The target was an HTH iclR-type domain-containing protein.

Target sequence: MTHESHFVDADSWVAAVDHVVGHPAARPILDETGMEPGTLLAVARVEAVRADAGGIALLSHEQLAECTGLPRATVLRARLALIELGLEHLATAPGAPGTIRRLLCLHCATA

Starting minibinder sequence: MTKEELRAYLTPEAVNGLELALEIGDEDLAQRAFIRIMRDRNPEFRAYAEREAKKLGVSPLEFLKRAHQVNLEIIRA

None of these binders was made or assayed, so every structure and every effect on binding is a computed prediction.

Introduced into the starting binder, L20Y gave an improved predicted affinity. L20, on the binder's second helix, had rested against target R79 and L80. The tyrosine kept both, reached target H61 and L76, and formed a hydrogen bond with target R102. Nearby, binder P12 gained target I100 and binder E13 engaged target L90, while binder N16 lost its hold on target R79 and I83. The larger side chain plausibly helped by covering more of the target's surface. This variant became the incumbent, the best design so far and the base for the next replacement.

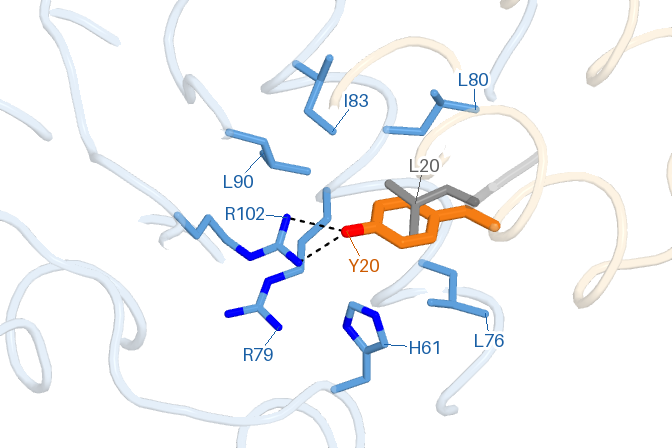
L20Y, with the old side chain in gray, the new one in orange and target residues, including H61, L76, R79, L80 and R102, in blue. The close-ups each come from a single predicted structure, whose polar contacts are dashed; the text goes by what most predictions agree on, which may be fewer bonds.

Relative to the incumbent, E23W with L29N made the predicted interaction much weaker. Binder E23, on the second helix, had formed a salt bridge with target R72 and leaned on L76, while binder L29, on the third, had lain against target T33 and L80. The variant could not be placed reliably on the target. Losing a charge pair or putting a polar amide on a hydrophobic patch could each be costly, but their effects could not be separated.

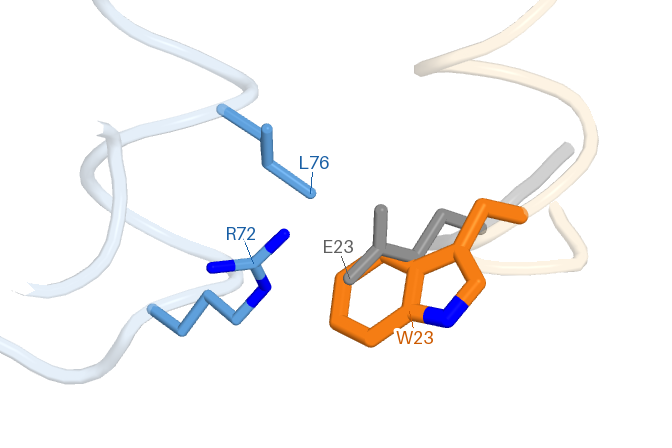
E23W beside target R72 and L76, with the variant laid onto the incumbent's pose.

A33Y was predicted to render the binder more potent at binding the target. The small alanine on the third helix had reached only target L80, whereas the tyrosine spanned L80, I83 and E84. Binder R41 also gained a hydrogen bond to the backbone of target I83, although binder N16, I37 and P43 lost contact with target L90, E84 and A111, respectively. The ring probably filled space that alanine had left empty. A33Y joined L20Y in the incumbent.

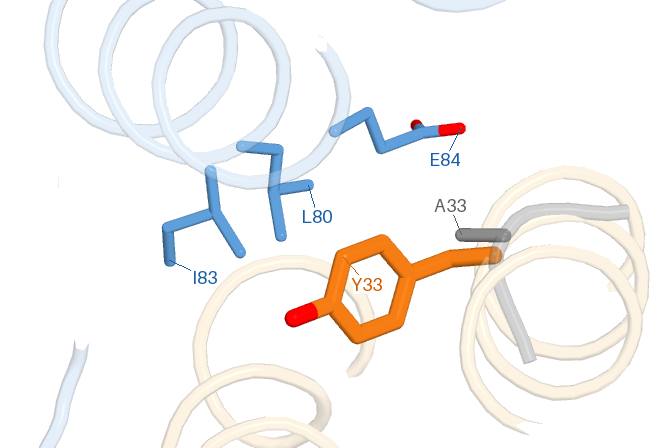
A33Y with target L80, I83 and E84.

Placed in this binder, Y20M severely compromised the computed affinity. Binder Y20 had lain across target H61, L76, R79 and L80 and hydrogen-bonded to R102. With methionine, no dependable bound arrangement emerged. A flexible side chain lacking the ring and hydroxyl may have anchored this particular sequence less well, though there were no new contacts against which to check that idea. Y20 stayed.

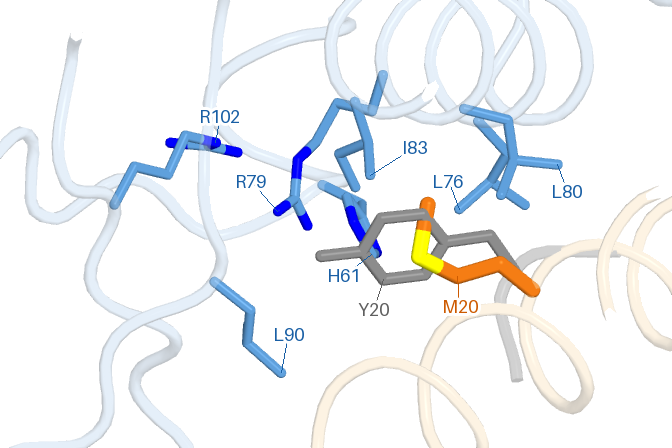
Y20M among target residues including H61, L76, R79, L80 and R102.

Compared with the incumbent, L18V with R41H made the modelled interaction far weaker. Binder L18, on the second helix, had no lasting contact with the target, while binder R41, on the third, had hydrogen-bonded to the backbone of target I83. The variant's position on the target was uncertain, and this pair alone could not show which replacement was responsible.

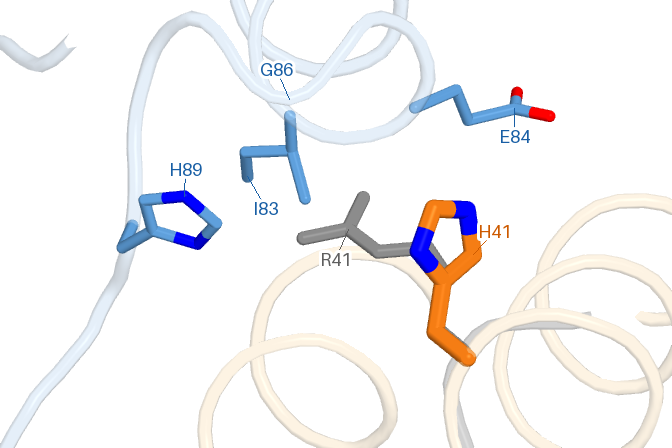
R41H from the paired variant, overlaid on the incumbent's pose near target I83, E84, G86 and H89.

R41H by itself was expected to leave the binder far less potent at binding. Again no trustworthy complex formed, so the histidine was sufficient to do the damage without L18V. Histidine is shorter than arginine, and in this incumbent it may have been poorly placed to reach the target backbone. The arginine was retained.

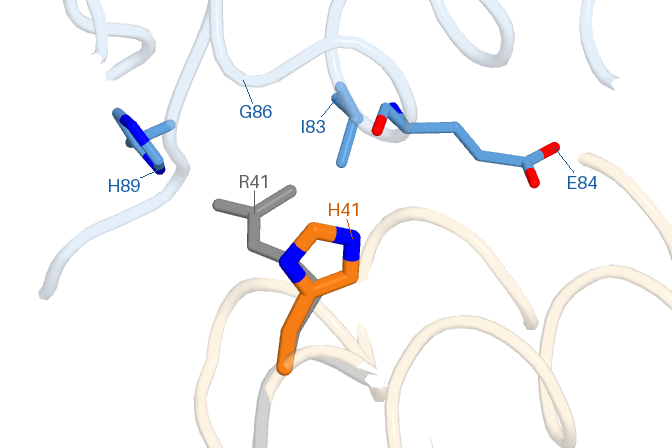
R41H alone, overlaid on the incumbent's pose near target I83, E84, G86 and H89.

On entering the binder, E13V gave a sharply reduced predicted affinity. This second-helix glutamate had touched target I83 and L90 while hydrogen-bonding to H89 and to the backbone of L90. A valine side chain is shorter and can make neither bond, which probably explains why the variant found no convincing fit.

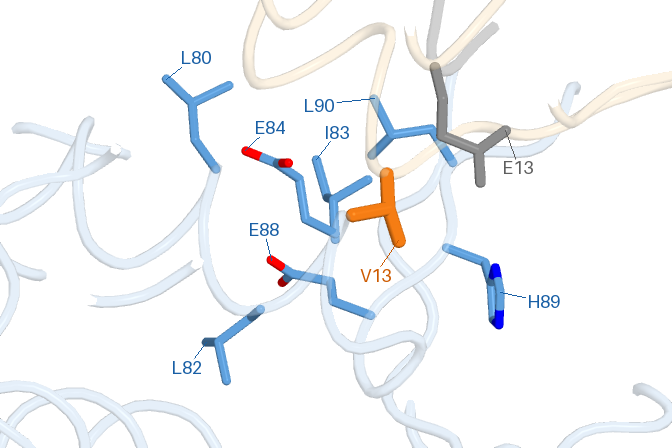
E13V superimposed on the incumbent's pose, with target residues including I83, H89 and L90.

Against the incumbent, E13G with E23R made the computed interaction much weaker. Glycine removed the side chain that had bonded to target H89 and L90, and arginine put a positive charge where binder E23 had paired with the positive target R72. Glycine also tends to loosen a helix. Any of these could have left the binding mode unresolved, as it was here, so neither replacement could be singled out.

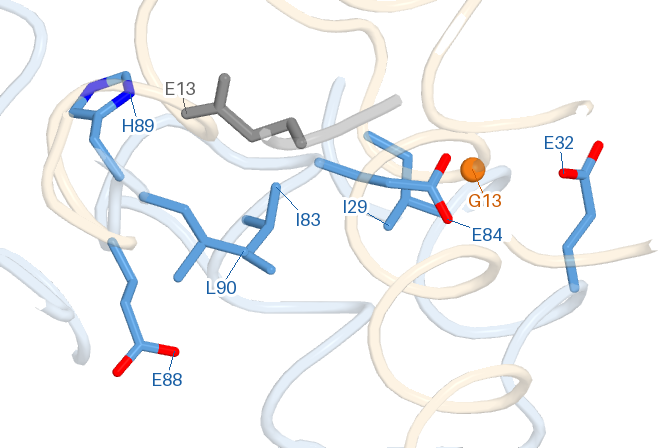
E13G laid onto the incumbent's pose, with target residues including I83, E88, H89 and L90.

R32K was predicted to make the binder much less potent at engaging the target. Binder R32, on the third helix, had rested against target E32, and the lysine variant had no reliable placement. Because lysine keeps the positive charge, the result suggests that arginine's length or its broad, flat guanidinium group mattered. The modest original contact did not explain so large a loss.

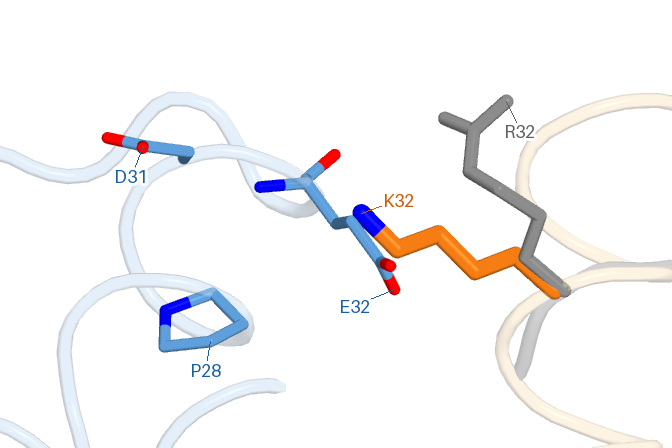
R32K set onto the incumbent's pose beside target P28, D31 and E32.

Built into the binder, D26E left the modelled affinity badly compromised. Binder D26 sat in the loop between the second and third helices and formed a salt bridge with target R77. Glutamate offers the same charge one methylene farther out, yet the variant could not be positioned with confidence. The extra length may have spoiled the geometry of the bridge, or aspartate may have better suited the turn of the loop.

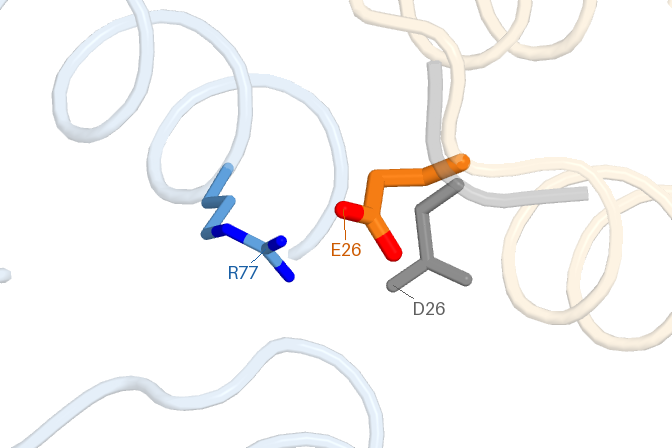
D26E and target R77, with the variant overlaid on the incumbent's pose.

Relative to the incumbent, P12A with Y20I weakened the predicted interaction greatly. Binder P12, early in the second helix, had nestled against target L90, A91 and I100, and binder Y20 had covered the patch around target L76, R79 and L80. No credible complex was obtained. Alanine offers less surface than proline, and isoleucine branches close to the backbone and has less reach than tyrosine, so either could have contributed.

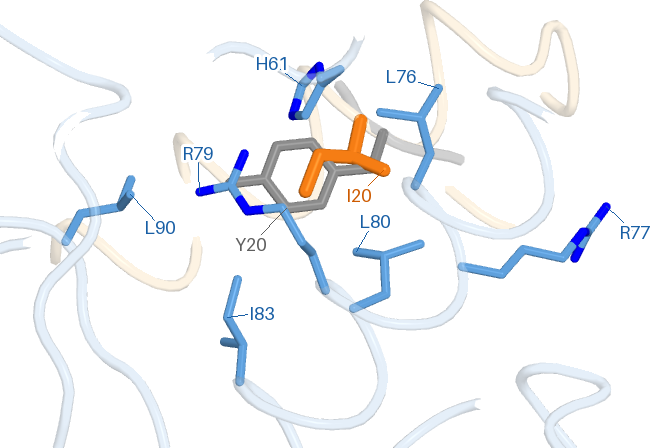
Y20I among target residues including H61, L76, R79 and L80.

L29T was expected to render the binder far less potent at binding the target. The leucine had made nonpolar contact with target T33 and L80, and the threonine variant had no well-defined bound position. As in the earlier pair containing L29N, a smaller, more polar residue here accompanied a large loss, suggesting that this spot needed leucine's hydrophobic reach. The incumbent still carried only L20Y and A33Y.

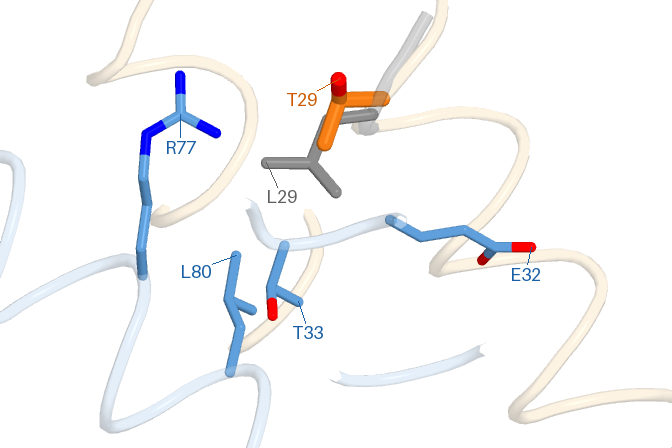
L29T laid onto the incumbent's pose near target E32, T33, R77 and L80.

Introduced together, Y20M and Y33H improved the predicted affinity. Binder M20 preserved the packing against target H61, L76, R79 and L80 but gave up the hydrogen bond to R102. Binder H33 kept target L80 and E84, let go of I83 and added a hydrogen bond to E84. Binder N16 regained target L90, and binder R32 and R41 bonded to the backbones of target E32 and E84, respectively.

Y20M had fared very badly beside binder Y33, so the histidine made the difference between the two methionine variants. Its smaller ring and bond to the glutamate may have seated the helices in a way that suited methionine. Y33H was not tried alone, so whether M20 helped or was merely tolerated remained open. Both replacements passed into the incumbent.

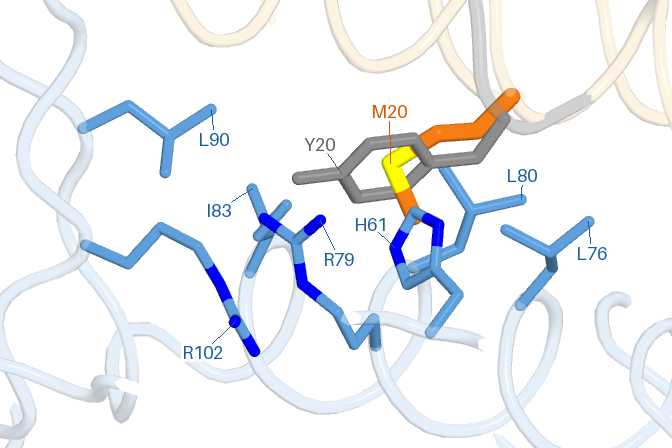
Y20M from the paired variant, with target residues including H61, L76, R79, L80 and R102.

Set against this new incumbent, E23I made the computed interaction much weaker. The isoleucine still touched target L76, as the glutamate had, but the salt bridge to target R72 was gone. Since the packing survived, the charge pair was probably the main contribution of binder E23, a reading consistent with the earlier pairs containing E23W and E23R.

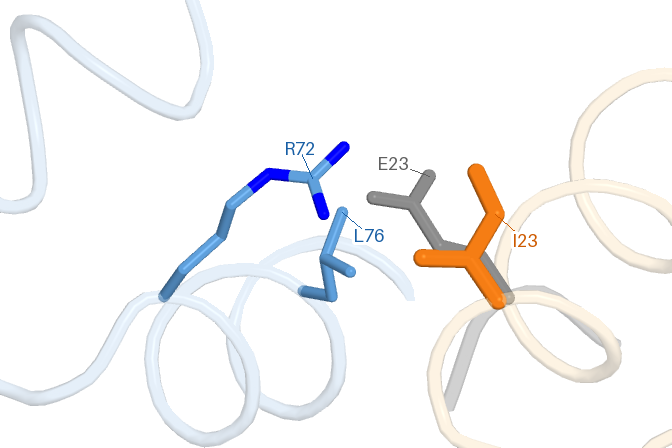
E23I with target R72 and L76.

G17A with A21L was predicted to leave the binder far less potent at binding. Both of these small second-helix residues had only grazed target L80, and enlarging them gave no dependable complex. A slight contact can look like room to grow, but it can also mark a place where two helices approach too closely to admit more atoms, as may have been the case here.

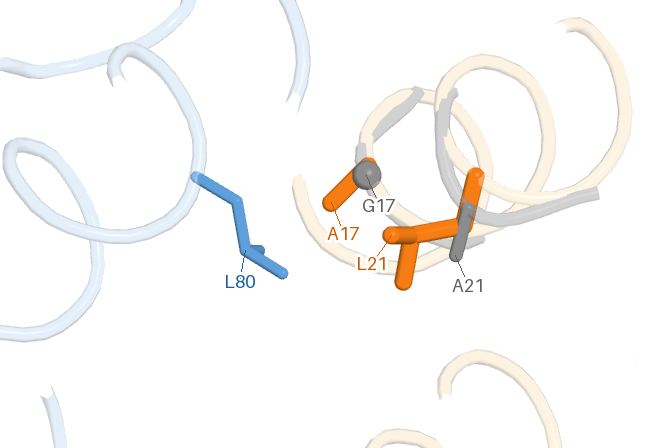
G17A and A21L beside target L80.

Introduced alone, G17A also gave a heavily compromised predicted affinity. Adding just a methyl group near target L80 was enough to leave the binder without a clear placement. This supported the idea of a tight space at binder position 17, while leaving the effect of A21L unknown.

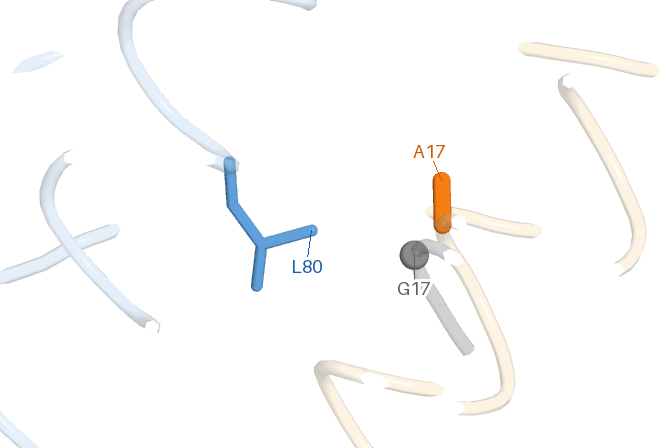
G17A beside target L80.

Compared with the incumbent, I24W made the modelled interaction far weaker. Binder I24, at the end of the second helix, had fitted against target L76 and R77. The tryptophan variant could not be seated reliably. Both residues are hydrophobic, so the likelier problem was the size and shape of the rigid indole ring.

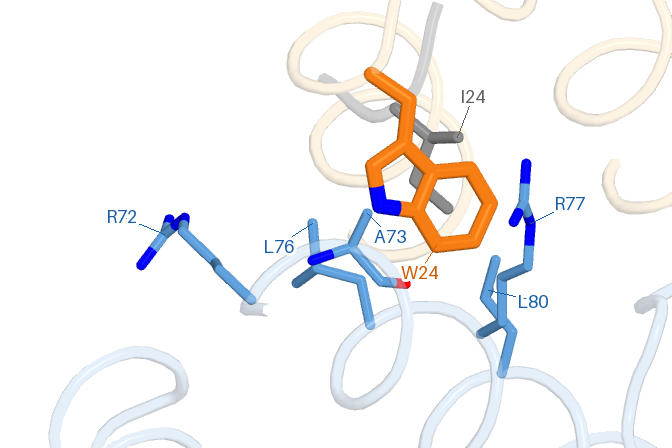
I24W with target R72, A73, L76, R77 and L80.

G17Y was expected to render the binder much less potent at binding the target. Where the glycine had lightly brushed target L80, tyrosine yielded no settled arrangement. With both a methyl group and a large ring disfavored, the simplest inference was that there was no room for a side chain. G17 stayed.

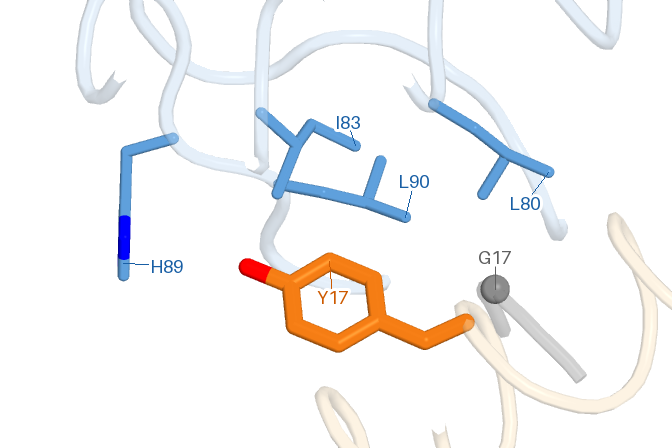
G17Y with target L80, I83, H89 and L90.

Introduced into the incumbent carrying M20 and H33, L18V with R41H gave an improved predicted affinity. Binder H41 kept the arginine's hydrogen bond to the backbone of target E84 and also packed against that residue, as binder I37 now did again. Binder V18, like the leucine, made no persistent target contact.

The same pair had fared very poorly alongside binder Y20 and Y33, when R41 was bonded to the backbone of target I83. The intervening replacements may have brought target E84 within reach of the shorter histidine. Neither L18V nor R41H was tried alone in this setting, so the gain belonged to the pair, and both were kept.

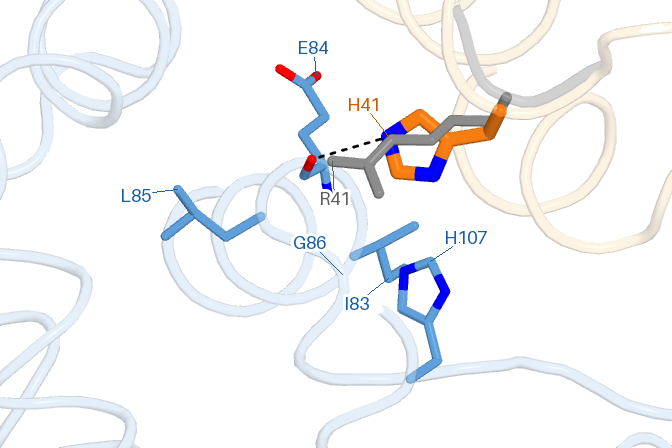
R41H with target I83, E84, L85, G86 and H107.

That variant was the best overall, with predicted binding far better than that of the start and a confidently modelled interface. It differed from the starting binder by L18V, L20M, A33H and R41H.

Final sequence: MTKEELRAYLTPEAVNGVEMALEIGDEDLAQRHFIRIMRDHNPEFRAYAEREAKKLGVSPLEFLKRAHQVNLEIIRA

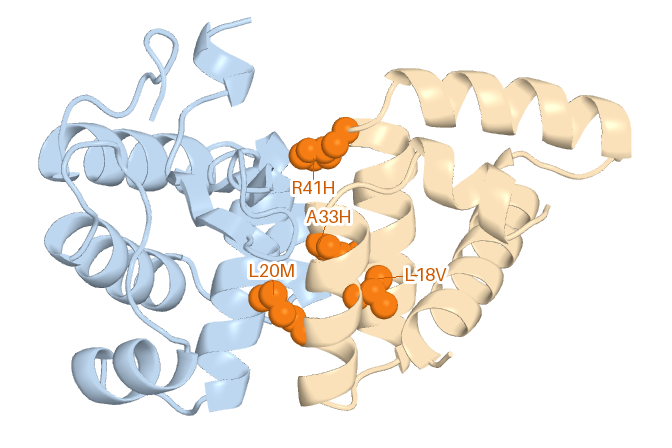
The whole final complex, with the target in pale blue, the binder in pale orange and the side chains that differ from the start as orange spheres.

Taken together, the predictions favored a binder whose second and third helices covered the hydrophobic surface around target L76, L80 and I83 with closely fitted side chains. Binder position 20 did best with a long reach, supplied by tyrosine or, in the company of H33, by methionine. Binder I24 and L29 provided medium-sized hydrophobic packing, and position 17 favored glycine. At binder position 33, a ring did better than alanine, and histidine could both touch target L80 and hydrogen-bond to target E84.

Around that center, the favored design met the target's polar groups with specific partners. Binder E23 and D26 paired with target R72 and R77, and binder E13 bonded to target H89 and the L90 backbone, next to where binder P12 lay on target L90 and I100. On the acidic side, binder R32 met target E32, binder R36, which was never varied, bridged target E32 and E84, and binder I37 and H41 closed around target E84.

The predictions disfavored removing the binder's acids at 13 or 23, adding bulk at 17 or 24, and placing a small polar residue at 29. Even the charge-preserving D26E and R32K fared badly. M20 was favored only with H33, and V18 with H41 only once both of those were present, so these residues are best treated as a set.